Substitutions in a minibinder against an Actinomycetes cupin

The target is a cupin from Actinomycetes, possibly a single domain of it: MQDIKRVRVVVTGDRDGRSYISSDAPALGALVQPGRPTALTDVWHVAGVPADPTDSGEPPTDRPFTLAPPASGIVFRVVQFDPVSADEIAAMDGREIFAAMNASADHVGGETSPFMHRTRSLDFGLVLEGSLTMLLDDDVTEVSAGDIIIQRATSHAWENRGSQRALVAFVLVSAM

The starting binder is: MSDAKAKFIAELREDDDGNEYYELTAEITFADGTVLVLYFPPVPYVEDLEEGEIEFEDLPEESQELIERVIRAYGRR

Every structure and binding outcome here is a prediction from a modeled complex, not a measurement.

Does L to H at position 36 make a stronger or weaker binder than the starting design? Neither, it is predicted to be about on par. Both side chains rest against the target's L31 from the binder's third strand. The binder's R77 also gains a hydrogen bond to the backbone of target A99, without evident benefit, and the substitution is not kept.

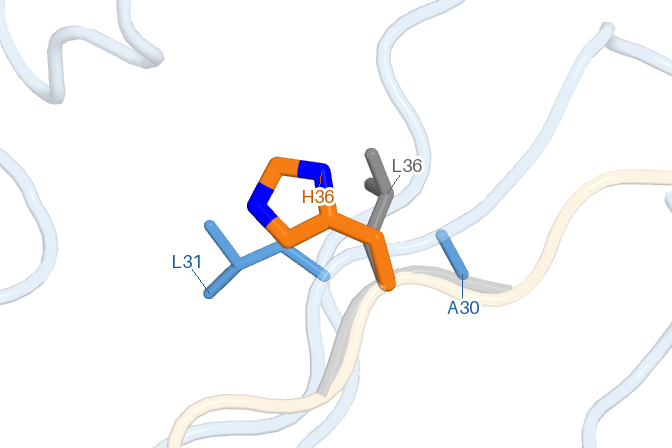
L to H at binder position 36, with the old side chain gray, the new one orange, and target A30 and L31 blue. These views use one predicted model apiece and draw its polar contacts as dashes; the text goes by what most predictions agree on, which may be fewer bonds.

How would L to I at position 36 change engagement with the target? It strengthens predicted engagement, and this design becomes the current lead. The partner is still target L31, so the contacts do not explain the gain. Isoleucine branches close to the backbone and favors strands, which may steady this one.

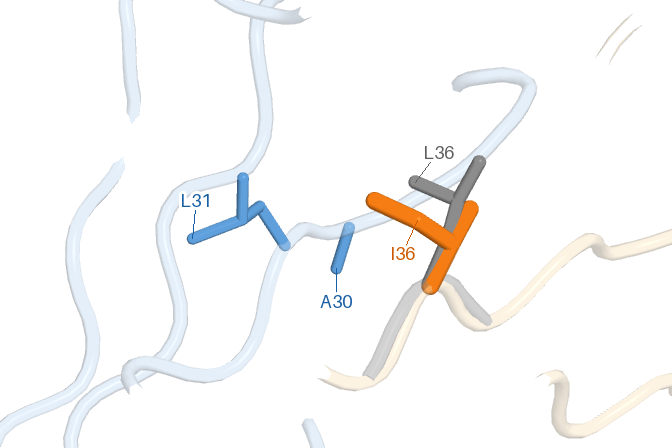
L to I at position 36, beside target A30 and L31.

Can a design with E to N at position 23, R to K at 69 and Y to F at 74 out-bind the current lead? No, it is predicted to fall far short. Position 23 still touches target R6, but without a complementary charge. Lysine at 69 keeps contact with target T61 while losing the hydrogen bond to it and the contact with D62. Phenylalanine at 74 lies against target P64 and F65 but lacks the hydroxyl that bonded to the F65 backbone. Any of these polar losses could matter.

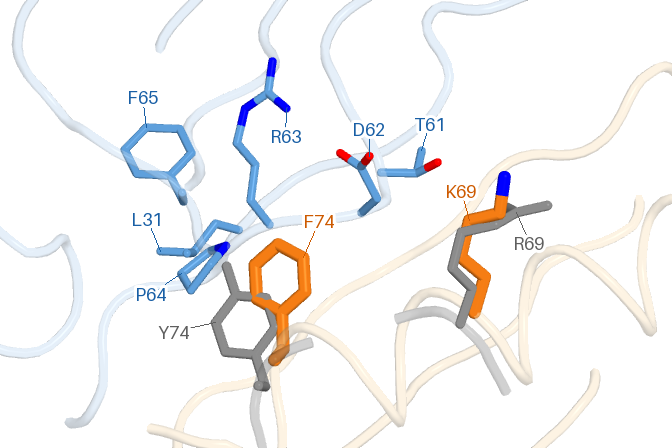
Y to F at position 74 and R to K at 69, with target L31 and T61 through F65.

Is the design with V to I at position 35 and A to L at 73 stronger or weaker? It is predicted to be stronger, and both substitutions carry forward. Position 35 keeps its backbone pairing and packing with target V32, and 73 stays against target D62 and R63. Elsewhere, binder Y39 adds packing against target L28, binder R77 moves from target P64 to A100, and binder R69 loses some packing. The larger side chains may fill the interface better, though neither can be credited alone.

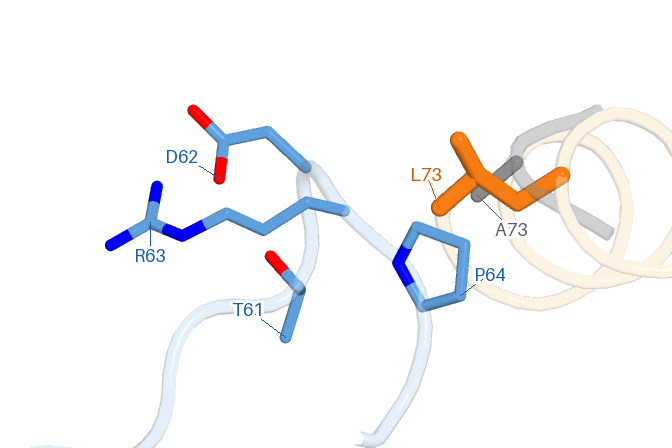
A to L at position 73, with target T61 through P64.

What does Y to H at position 39 do to engagement? Predicted engagement is about unchanged, and the current lead stays. The smaller ring keeps target R6 and P26, trades packing against L28 and G29 for I4, and preserves the backbone bond to L28. The backbone of binder F40 gains a hydrogen bond to target R6, so gains may offset losses.

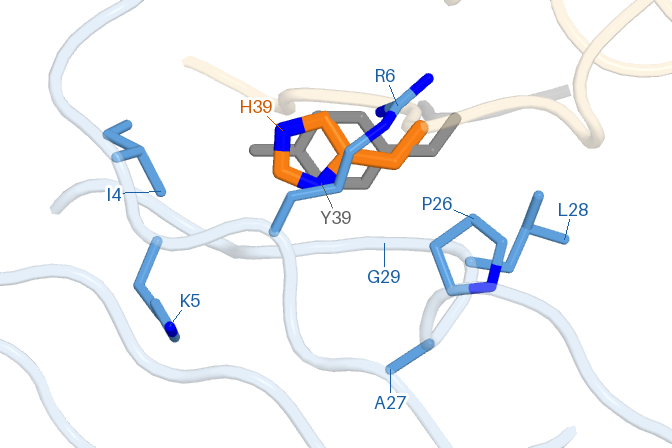
Y to H at position 39, with target I4 through R6 and P26 through G29.

Can T to V at position 34 with R to W at 77 beat the current lead? No, its predicted binding falls short. Valine keeps target L31 and adds P34 and A100. Tryptophan settles against target P64, giving up arginine's packing against A100 and its hydrogen bond to that backbone. That loss may outweigh the new nonpolar contacts, though the two substitutions are not tested apart.

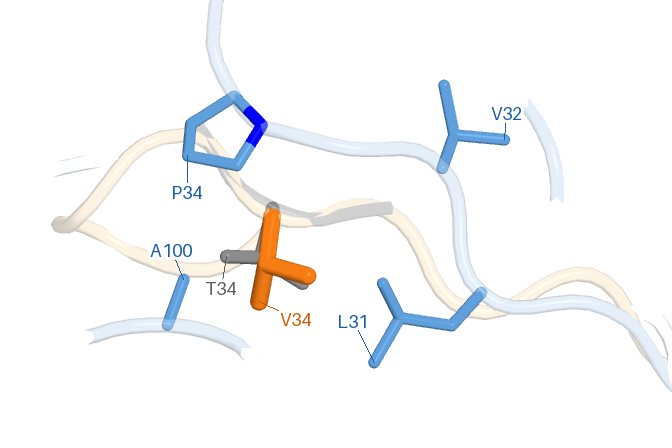
T to V at position 34, with target L31, V32, P34 and A100.

Is the binder stronger or weaker with L to S at position 38 and R to K at 77? It is predicted to be far weaker. In the current lead, the leucine only grazes target L28 and G29, while the arginine bonds to the target's A100 backbone. The new design cannot be placed reliably on the target, so its contacts offer no explanation. Serine might undermine the strand's hydrophobic packing, or lysine might replace arginine poorly.

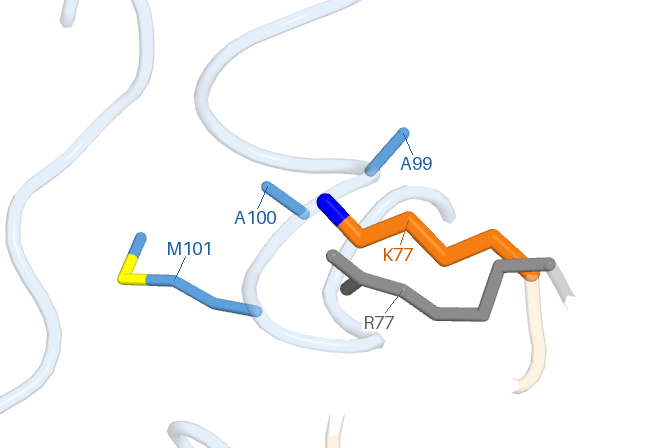
R to K at position 77, overlaid on the current lead's pose, with target A99, A100 and M101.

How would D to N at position 32 with Y to H at 39 affect engagement? The pair leaves it about the same in the model and is not kept. Either loop residue at 32 merely brushes target P34 and A100, and histidine again meets target I4, R6 and P26. The backbones of binder L24 and F40 gain hydrogen bonds to target R6, while binder R77 loses its packing against target A100.

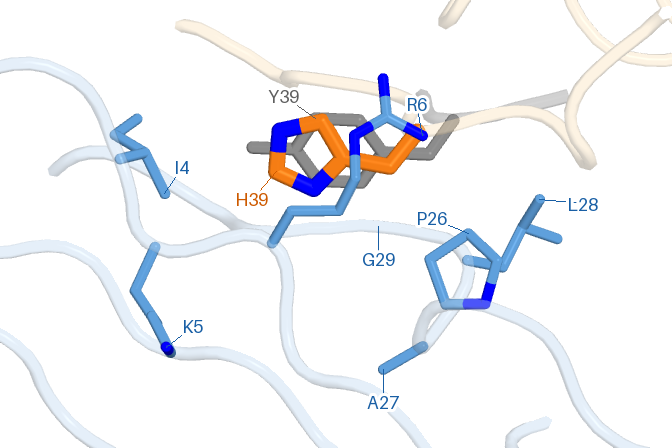
Y to H at position 39, near target I4, R6, P26 and L28.

Can Y to N at position 39, R to F at 69 and L to N at 73 together out-bind the current lead? No, the prediction is far worse. Asparagine at 39 bonds to target R6 and keeps the backbone pairing, but loses the ring's packing against P26, L28 and G29. Phenylalanine touches target T61 and D62 without arginine's hydrogen bond, and asparagine at 73 lets go of target D62 and R63. Small polar side chains probably cover these surfaces poorly.

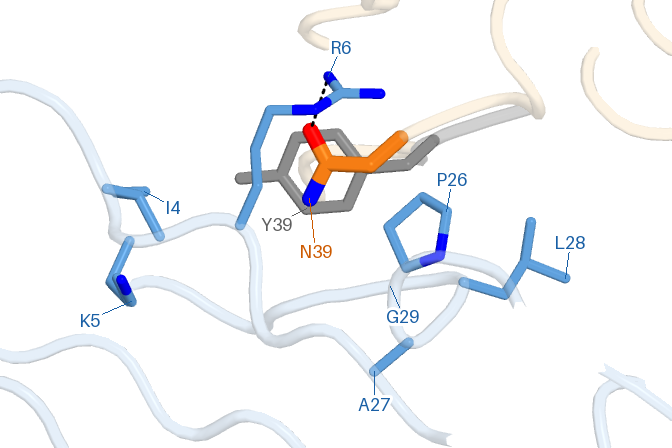
Y to N at position 39, near target R6, P26, L28 and G29.

Does E to P at position 20 give a stronger or weaker binder? Neither, it is computed to be roughly level, and the current lead stands. This second-strand position has no lasting target contact with either residue, which may explain the tolerance.

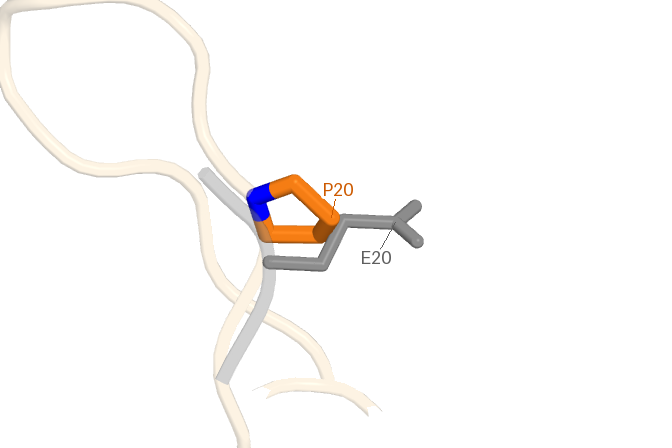
E to P at position 20, with no target residue close enough to draw.

How does engagement respond to Y to I at position 39 with R to Y at 69? It is predicted to weaken sharply. The substitutions remove the ring that lies against target R6, P26, L28 and G29, and the arginine that bonds to target T61. No dependable bound arrangement emerges, so the cause remains uncertain.

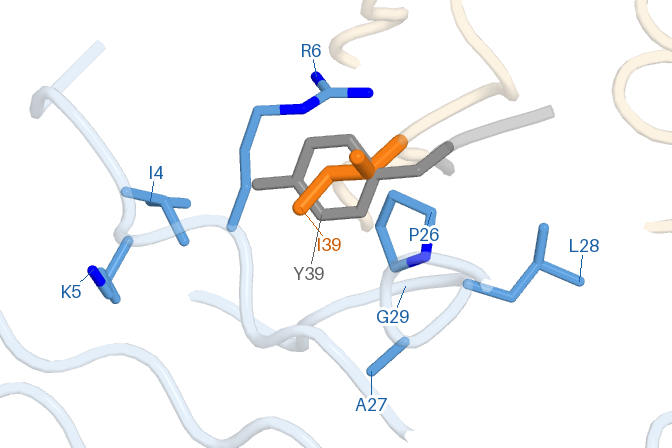
Y to I at position 39, near target I4, R6, P26 and L28.

Can E to P at position 23 with G to D at 33 surpass the current lead? No, it is expected to bind far more weakly. Proline loses glutamate's salt bridge to target R6, which now sits near the binder's like-charged R13. Aspartate presses against target P34, which glycine only skimmed, and binder Y39 loses target P26. Charge repulsion, a proline-distorted strand and the loss of glycine's flexibility are all plausible causes.

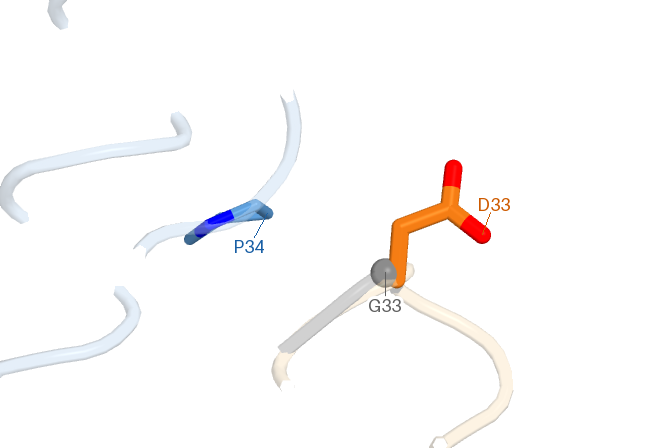
G to D at position 33, beside target P34.

Is the design with T to Y at position 34 stronger or weaker? Much weaker, by prediction. Tyrosine keeps threonine's contact with target L31 and reaches A100, packing there and bonding to its backbone. Binder R77 loses those same interactions, suggesting that the bulky ring displaces a more useful partner.

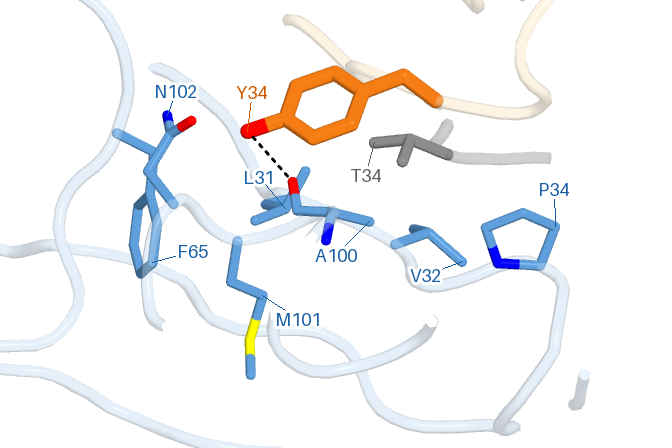
T to Y at position 34, with target L31, P34, F65 and A100.

How would Y to F at position 39, L to I at 66 and L to I at 73 change engagement? They strengthen it in the model, and all are kept. Phenylalanine holds target R6 and P26 and exchanges packing against L28 and G29 for I4. Position 66 keeps target L28 but leaves T61, while 73 adds target P64 to D62 and R63. Binder V37 and L38 now pack against target I4 and L28 respectively, and the backbone of binder F40 bonds to target R6. A closer overall fit may be responsible, since histidine at 39 makes similar contacts without a gain.

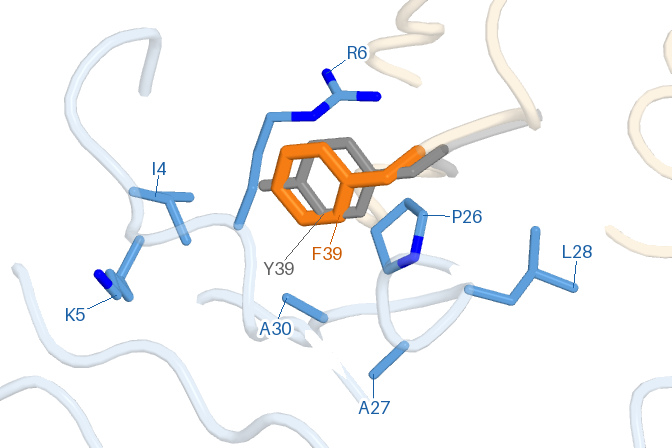
Y to F at position 39, with target I4, R6, P26 and L28.

Can F to L at position 40 out-bind the current lead? No, the prediction is a near tie, and phenylalanine stays. Leucine loses the backbone bond to target R6 and the packing against target L28, which binder L38 and I66 also lose. The contacts do not explain why this costs so little.

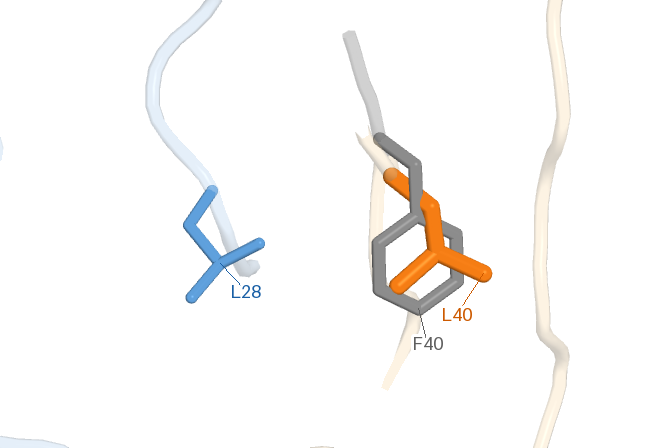
F to L at position 40, beside target L28.

The best design carries isoleucine at 35, 36, 66 and 73 and phenylalanine at 39, and is predicted to bind far better than the start: MSDAKAKFIAELREDDDGNEYYELTAEITFADGTIIVLFFPPVPYVEDLEEGEIEFEDLPEESQEIIERVIRIYGRR

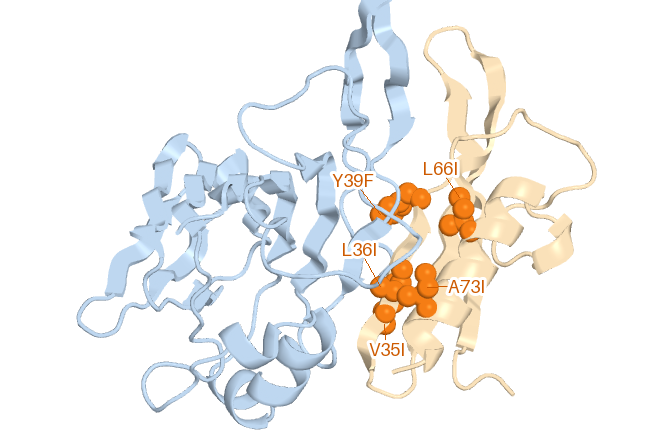
The final complex, with the target pale blue, the binder pale orange and side chains that differ from the start as orange spheres.

What does this target want from a binder? The predictions favor a strand whose backbone at binder positions 35, 37 and 39 pairs with target V32, A30 and L28. They favor isoleucine at 36 against target L31, the only gain traced to a single substitution, and an aromatic ring at 39 against target R6 and P26. Branched hydrophobic side chains suit 35, 66 and 73, the last covering target D62 through P64.

The favored designs also keep four polar links: binder E23 to target R6, binder R69 to target T61, and binder Y74 and R77 to the backbones of target F65 and A100. Each of these residues is replaced only alongside others, so its individual worth is uncertain. The predictions disfavor a bulky tyrosine at 34, and combinations that remove those links or put small polar residues at 38, 39 or 73.